The target is a ribosomal L7Ae/L30e/S12e/Gadd45 family protein from Eubacteriales, or possibly one domain of it.

Target sequence: MLSICQKAGKIVSGEFAVEKALQDGSALYVIIANNASENTKKKFENKSFYYKIEYIIYGEKEVLSNSIGKYNRTVFAILDEGFYKKIREYIENDIKQG

Starting minibinder, 91 residues: SEDDLSPAQRKRAEALKKELRAGAAKIKSVEAKRELMEKLIGIISAKDPELGRDVVAHLKTIARNYRGASPEKLVDVQLDFVINVLAPALQ

Here is the predicted structure of the unmutated complex.
Amino acid sequence: MLSICQKAGKIVSGEFAVEKALQDGSALYVIIANNASENTKKKFENKSFYYKIEYIIYGEKEVLSNSIGKYNRTVFAILDEGFYKKIREYIENDIKQG
Amino acid sequence: SEDDLSPAQRKRAEALKKELRAGAAKIKSVEAKRELMEKLIGIISAKDPELGRDVVAHLKTIARNYRGASPEKLVDVQLDFVINVLAPALQ
């Protein structure tokens, strides 16, 4: 699902790009990898709160980065309503089953 | 938002965060940290009731994301978040 979101140009990754997407209002959902640093988690938890954007701590950076053809990315923003709803549902169901 | 603060307000907010974190670090008990957190939420809510409600909702999101963490870890993350909201809000 994330690879399709990337091909559609509807996901950004990395701290700079995600912060910019929050600031300009394009971010609809933020995913922070479980193995992001504590400073990264704190920063994006706080920024998601201030910009009123839903976020979750989920997945591992290696898996998430690889799914979009990137390396060592710890934070991701979804820019499209349809992808946001599908990805959120997938993650919530995965957490329930785990 | 911290982005709305003047440079002077931001400096005072950072100084207050540092003071509150130092005070929190002296507290050993999870229960005492929760009591402090509730007092800080009260201050936020008195100044800005909508912000207070948003903070409470966000604390639940933090608890969900830190599912399985120790009570000590969870309260530390939550308290740091409340401090980060309170300090700018008082400027």

All structures and binding outcomes here are computational predictions, and none has been measured.

Q: Is the Asp80Leu + Pro88Glu variant predicted to bind the target more strongly than the starting design?

A: No, it appears to bind more weakly, so we keep the starting design. Both changes sit in the binder's helix 4. Asp80 forms a salt bridge with target Lys42, while the uncharged leucine finds no lasting contact. Neither proline nor glutamate at 88 holds on to the target. The lost charge pair is a plausible cause, even though binder Glu2 gains one with target Lys47, but the two changes cannot be separated.

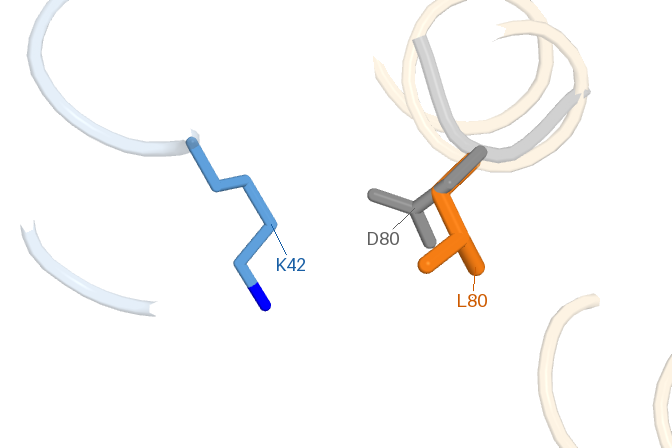
Asp80Leu beside target Lys42, with the old side chain in gray, the new one in orange and target residues in blue. Dashes in these pictures mark polar contacts in a single prediction; the discussion ignores those that don't recur across predictions.

Q: In the computational model, does Phe81Asp tighten or loosen the complex?

A: It loosens it greatly, and the change is dropped. Phe81, in helix 4, rests against target Phe49, as do the binder's Leu51, Val55 and Val85. With aspartate there, the binder can no longer be placed reliably. Swapping a ring for a charge within this hydrophobic cluster probably disrupts it.

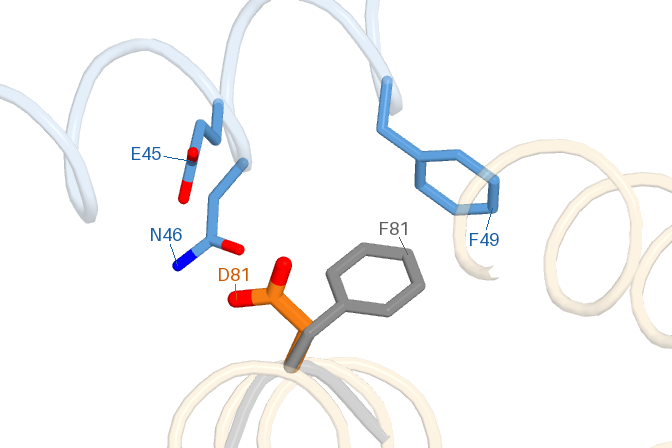
Phe81Asp laid onto the earlier design's pose, with target Glu45, Asn46 and Phe49.

Q: Does the Thr61Asn variant lose predicted affinity?

A: No, affinity is about preserved, and with nothing gained, Thr61 stays. This helix 3 threonine lies against target Tyr55, which asparagine only grazes. Binder Asn65 picks up contact with the same tyrosine, perhaps making up the difference.

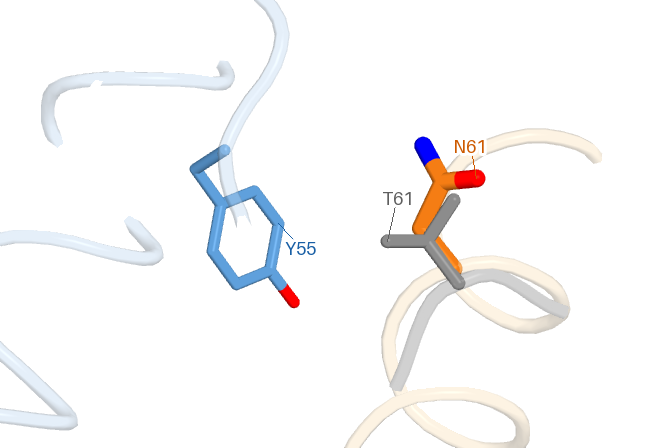
Thr61Asn next to target Tyr55.

Q: Is Glu2Asp + His58Ser expected to bind more strongly?

A: No, it appears to bind far more weakly and is discarded. Glu2, in the binder's opening loop, just brushes target Tyr50, whereas His58 in helix 3 meets both Phe49 and Tyr55 of the target. The variant has no dependable docked position. Serine is probably too small to span those rings, though a contribution from Glu2Asp is not excluded.

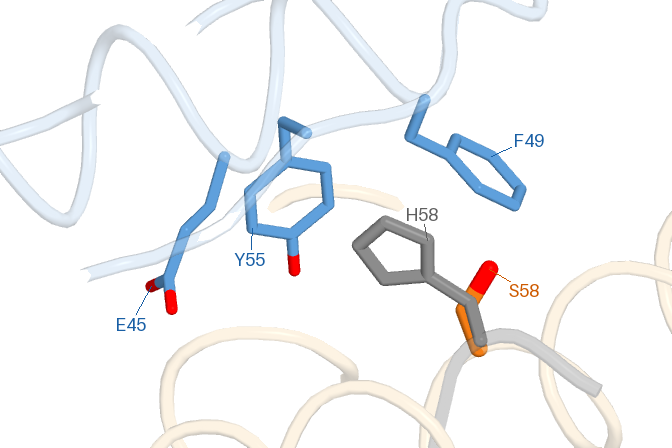
His58Ser with target Glu45, Phe49 and Tyr55.

Q: Does Asn65Trp + Val77Lys tighten or loosen the modelled complex?

A: It loosens it sharply, leaving no trustworthy binding arrangement, and neither change is kept. Asn65, in helix 3, sits against Ile56 and Ile57 of a target strand and hydrogen bonds to the Ile57 backbone. Bulky tryptophan is unlikely to reproduce that geometry. Val77 in helix 4 has only a glancing contact with target Glu45, but a lysine there may do damage of its own.

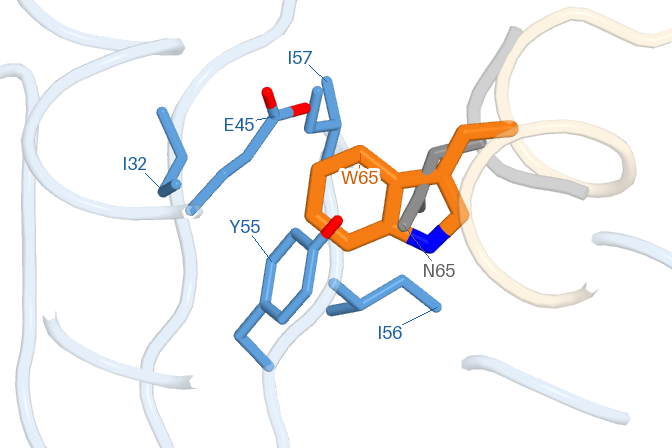
Asn65Trp overlaid on the earlier design's pose, with target Ile32, Glu45, Tyr55, Ile56 and Ile57.

Q: Does Phe81Tyr cost the binder predicted affinity?

A: Yes, a great deal, so Phe81 remains. Tyrosine adds only a hydroxyl to the ring that meets target Phe49, yet the model can no longer settle on a complex. Together with the aspartate result, this suggests a snug, nonpolar site with little tolerance for a polar group.

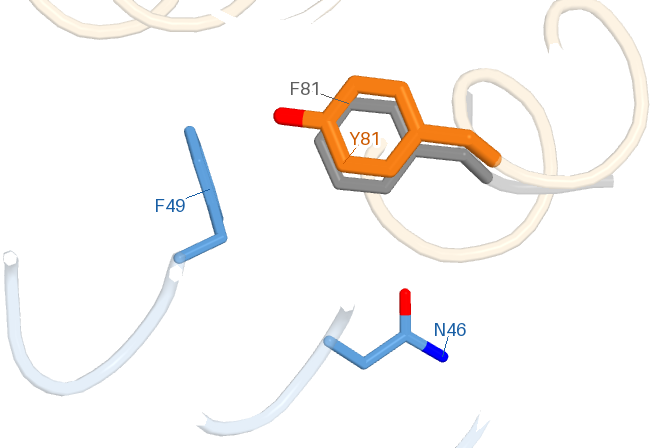
Phe81Tyr near target Asn46 and Phe49.

Q: Is the His58Trp + Asn84Gln variant predicted to bind more strongly?

A: Yes, much more strongly, and it becomes the best design so far. Tryptophan keeps the histidine's contacts with target Phe49 and Tyr55 and extends to Ser48. In helix 4, Asn84 only skims target Lys42 and Asn46, while the longer glutamine settles against Asn46. Binder Asn65 also gains contact with target Tyr55, and binder Asp80 now lies against Lys42. A broader ring and a longer reach could both improve the fit, and this design cannot divide the credit.

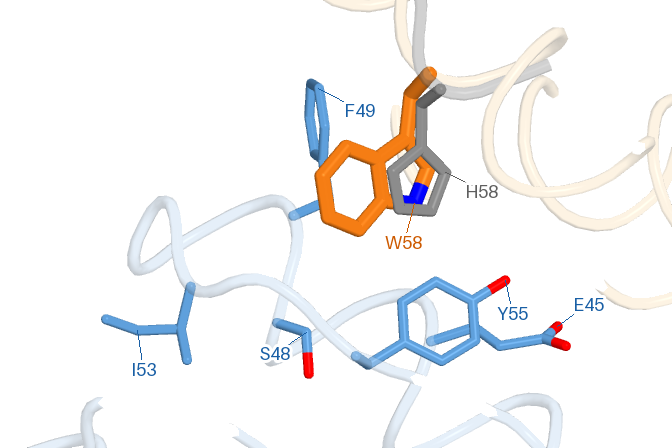
His58Trp among target Glu45, Ser48, Phe49, Ile53 and Tyr55.

Q: In the model, does Trp58Phe tighten or loosen that complex?

A: Neither; the modelled complex is about as tight, and Trp58 stays in the best design so far. Phenylalanine gives up target Ser48, touches Glu45 and still spans Phe49 and Tyr55. A single hydrophobic ring seems enough for the job.

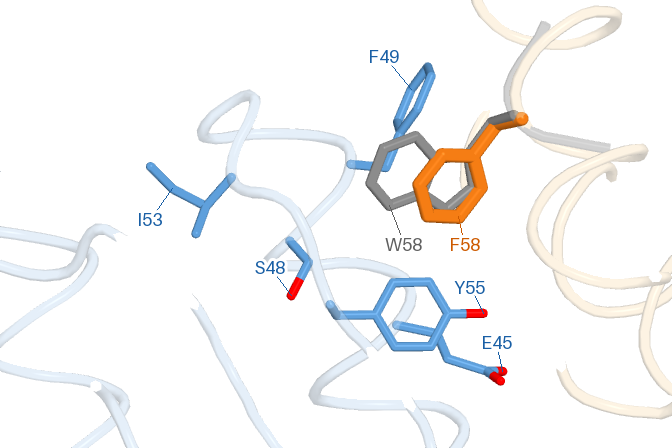
Trp58Phe with target Glu45, Ser48, Phe49, Ile53 and Tyr55.

Q: Does the Asn65Leu variant lose computed affinity?

A: Yes, the loss is large, and Asn65 is retained. The asparagine lies along target Tyr55, Ile56 and Ile57, a surface that might seem to suit leucine. But leucine, though similar in size, cannot hydrogen bond to the Ile57 backbone through its side chain, and no convincing complex emerges. With no second change to blame, that bond looks important.

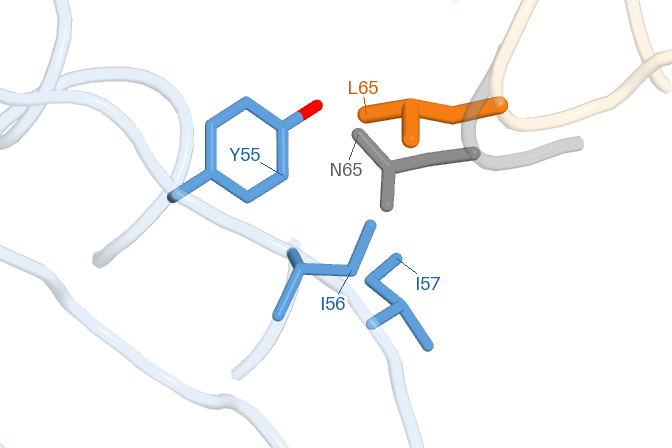
Asn65Leu superimposed on the earlier design's pose, with target Tyr55, Ile56 and Ile57.

Q: Is Thr61Asn + Asp80Ala predicted to strengthen binding?

A: No, binding appears far weaker, the binder's placement becomes uncertain, and the pair is dropped. Before the changes, Thr61 touches target Tyr55 and Asp80 touches target Lys42. Thr61Asn was neutral in the starting design, so suspicion falls on alanine, which lacks both the reach and the negative charge to engage the lysine. Still, the background differs and the changes may interact.

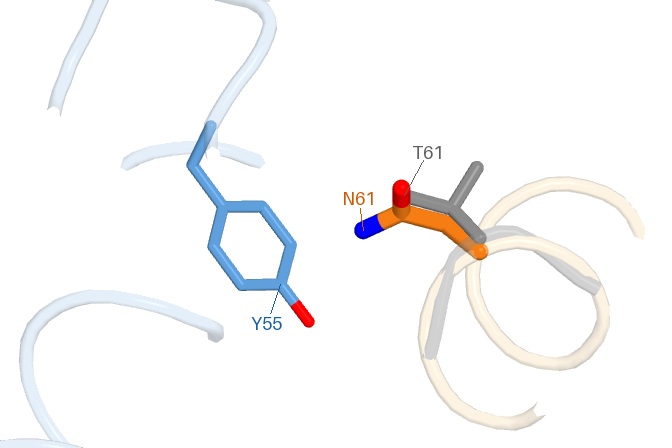
Thr61Asn set onto the earlier design's pose, beside target Tyr55.

Q: Does Trp58Phe + Pro88Val tighten or loosen the predicted complex?

A: It tightens it, giving a new best design so far. Phe58 holds target Phe49 and Tyr55 while letting go of Ser48. Val88 reaches target Tyr50, where proline had no stable contact. The binder's opening loop shifts too: Ser1 loses a hydrogen bond to Tyr50, while Asp3 gains one to target Gln23 and a salt bridge with Lys47, despite approaching the like-charged Glu19.

Since Trp58Phe alone was neutral, Pro88Val is the likely source of the gain. Valine offers a nonpolar surface to the tyrosine, and removing proline may also relax helix 4.

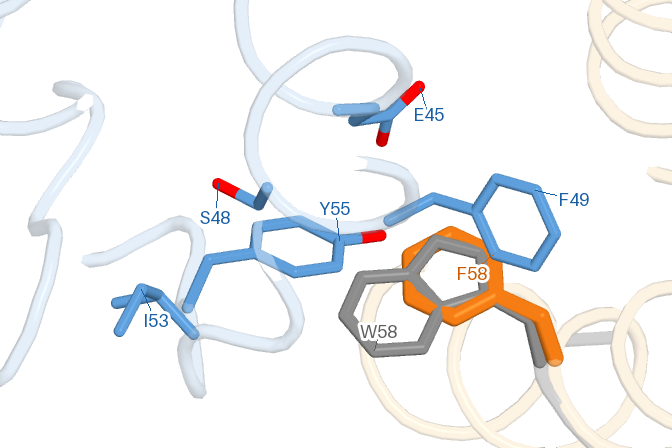
Trp58Phe alongside target Glu45, Ser48, Phe49, Ile53 and Tyr55.

Q: Does the Asp54Met + Phe58His variant give up affinity in the prediction?

A: Yes, affinity is lost, and both changes are set aside. In helix 3, methionine still touches target Phe49 and Lys52 but cannot make the aspartate's salt bridge with that lysine. His58 meets the same target rings as phenylalanine, though with a more polar surface, and binder Asn65 loses touch with target Tyr55. Either change could account for the decline.

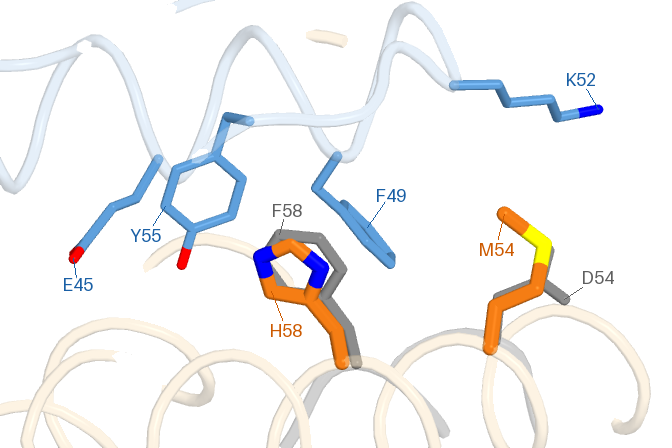
Phe58His and Asp54Met with target Glu45, Phe49, Lys52 and Tyr55.

Q: Is Ile62Thr expected to bind the target more strongly?

A: No, it appears to bind far more weakly, so Ile62 stays. Both side chains make only faint contact with target Tyr55, and the contacts do not explain the drop. One possibility is that isoleucine supports helix 3 from within the binder, a role the smaller, polar threonine would fill poorly.

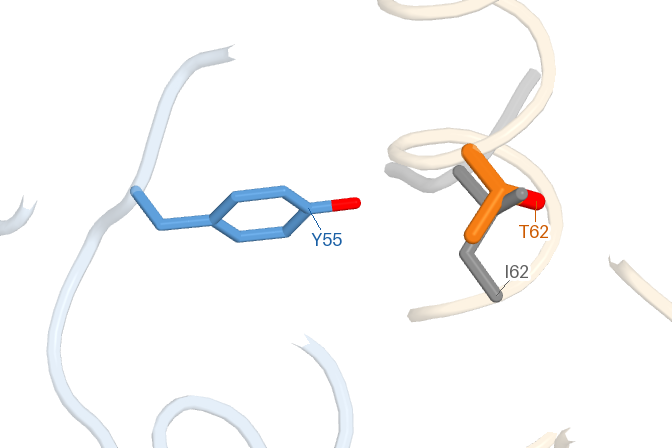
Ile62Thr near target Tyr55.

Q: In the computational model, does Tyr66Arg tighten or loosen the complex?

A: It tightens it, and the change joins the best design so far. Tyr66, in the loop after helix 3, hydrogen bonds to target Glu45 and leans on Ile57. Arginine keeps the Ile57 contact, runs alongside target Lys41 and forms salt bridges with Glu38 and Glu45. Binder Asp80 also recovers its salt bridge with target Lys42. A long side chain with a positive tip seems well matched to this acidic patch.

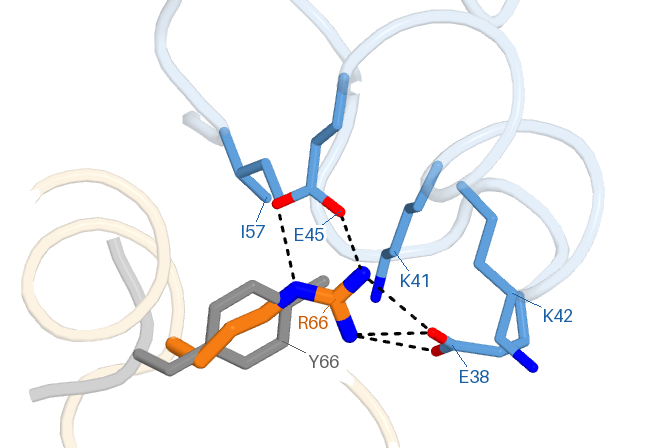
Tyr66Arg among target Glu38, Lys41, Lys42, Glu45 and Ile57.

Q: Does the Phe58Ile variant lose predicted affinity?

A: Yes, heavily, and Phe58 is kept. In the best design so far, the ring touches target Glu45, Phe49 and Tyr55, but isoleucine retains only Phe49. Being hydrophobic is apparently not sufficient here. Histidine, tryptophan and phenylalanine all reach Tyr55, which suggests that a flat ring is the useful shape.

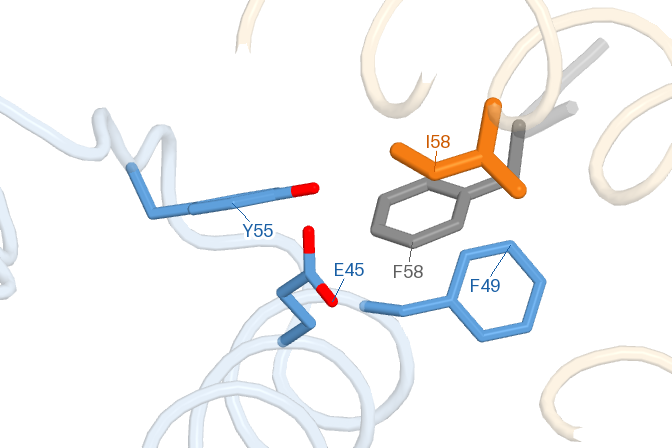
Phe58Ile with target Glu45, Phe49 and Tyr55.

Q: Is Thr61Asn + Gln84Asn predicted to bind more strongly?

A: No, it appears comparable, so the best design so far stands. Asn61 again makes lighter contact with target Tyr55 than threonine does. Asn84 trades the glutamine's packing against target Asn46 for a hydrogen bond to it. Either amide seems acceptable at 84, hinting that the ring at 58 supplied much of the earlier gain from His58Trp + Asn84Gln.

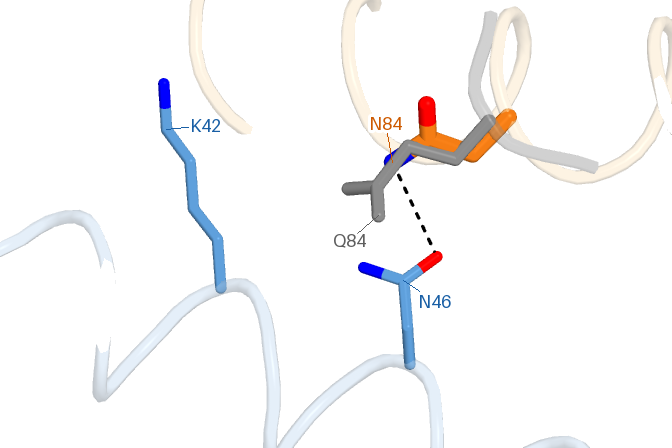
Gln84Asn beside target Lys42 and Asn46.

Q: Does Asp3Thr + Arg67Met tighten or loosen the modelled complex?

A: It loosens it, and neither loop change is carried forward. Asp3 hydrogen bonds to target Gln23 and Tyr51 and pairs with Lys47, while threonine merely rests on Tyr51. Arg67 only brushes target Ile95, and methionine makes no consistent contact. Binder Ser1 also loses target Tyr50, and the bridge from binder Asp80 to Lys42 disappears. The lost polar contacts probably outweigh any relief from removing a negative charge near target Glu19, though Arg67Met may contribute.

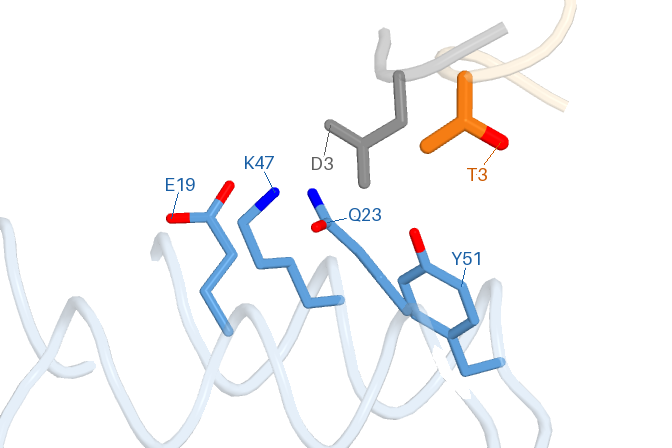
Asp3Thr with target Glu19, Gln23, Lys47 and Tyr51.

Q: Does the Asn65Phe + Gln84Leu variant lose affinity in the model?

A: Yes, a large amount, and it is rejected. No reliable complex is predicted. Phenylalanine cannot supply the asparagine's hydrogen bond to the backbone of target Ile57, and leucine puts a nonpolar side chain where glutamine met target Asn46. Gln84Leu is not tested alone, but the result agrees with the other replacements of Asn65.

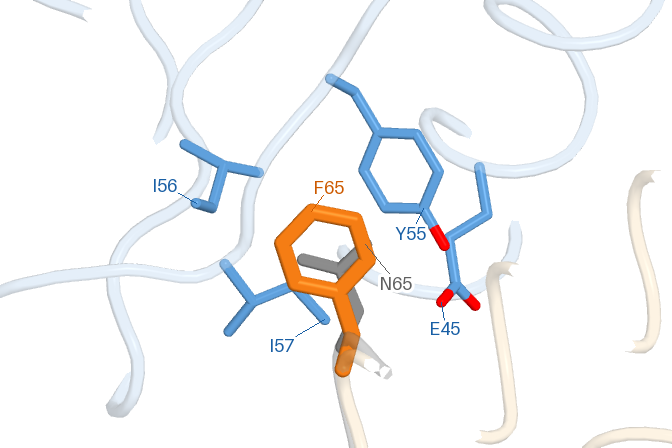
Asn65Phe placed on the earlier design's pose, with target Glu45, Tyr55, Ile56 and Ile57.

The best design overall carries His58Phe + Tyr66Arg + Asn84Gln + Pro88Val. It is predicted to bind far more strongly than the starting design, with a confidently modelled interface.

Final sequence: SEDDLSPAQRKRAEALKKELRAGAAKIKSVEAKRELMEKLIGIISAKDPELGRDVVAFLKTIARNRRGASPEKLVDVQLDFVIQVLAVALQ

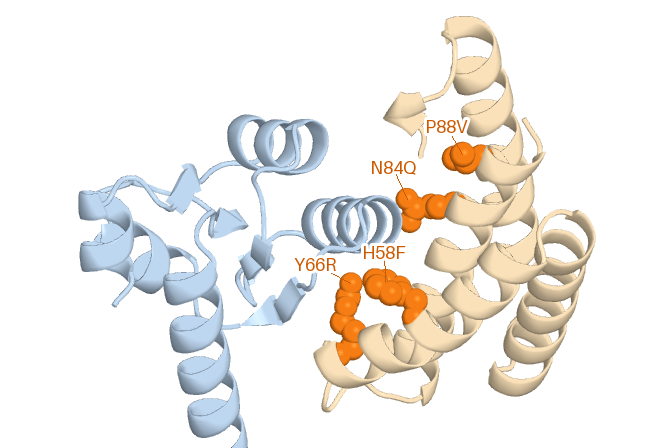
The whole final complex, with the target in pale blue, the binder in pale orange and side chains that differ from the start as orange spheres.

The predictions favor a binder that surrounds target Phe49 with nonpolar side chains: Leu51, Val55, Val85 and especially Phe81, where even tyrosine fares badly. Binder position 58 does best with phenylalanine or tryptophan spanning target Phe49 and Tyr55. Position 65 calls for asparagine, which hydrogen bonds to the backbone of target Ile57, and Ile62 is worth keeping despite its slight contact.

Around that center, the models favor complementary charges. Binder Arg66 pairs with target Glu38 and Glu45, and binder Lys73 with Glu38. The binder's aspartates at 3, 54 and 80 meet target Lys47, Lys52 and Lys42 respectively, although the evidence for each comes from paired changes. Positions 61 and 84 look more forgiving, with threonine or asparagine at 61 and either amide at 84. Valine appears preferable to proline at 88, though its contact with target Tyr50 is not a steady feature of the final model.

On these predictions, the things to avoid are polar groups at 81 or 62, small or branched side chains at 58, hydrophobic replacements for Asn65, and neutralizing the aspartates that face the target's lysines.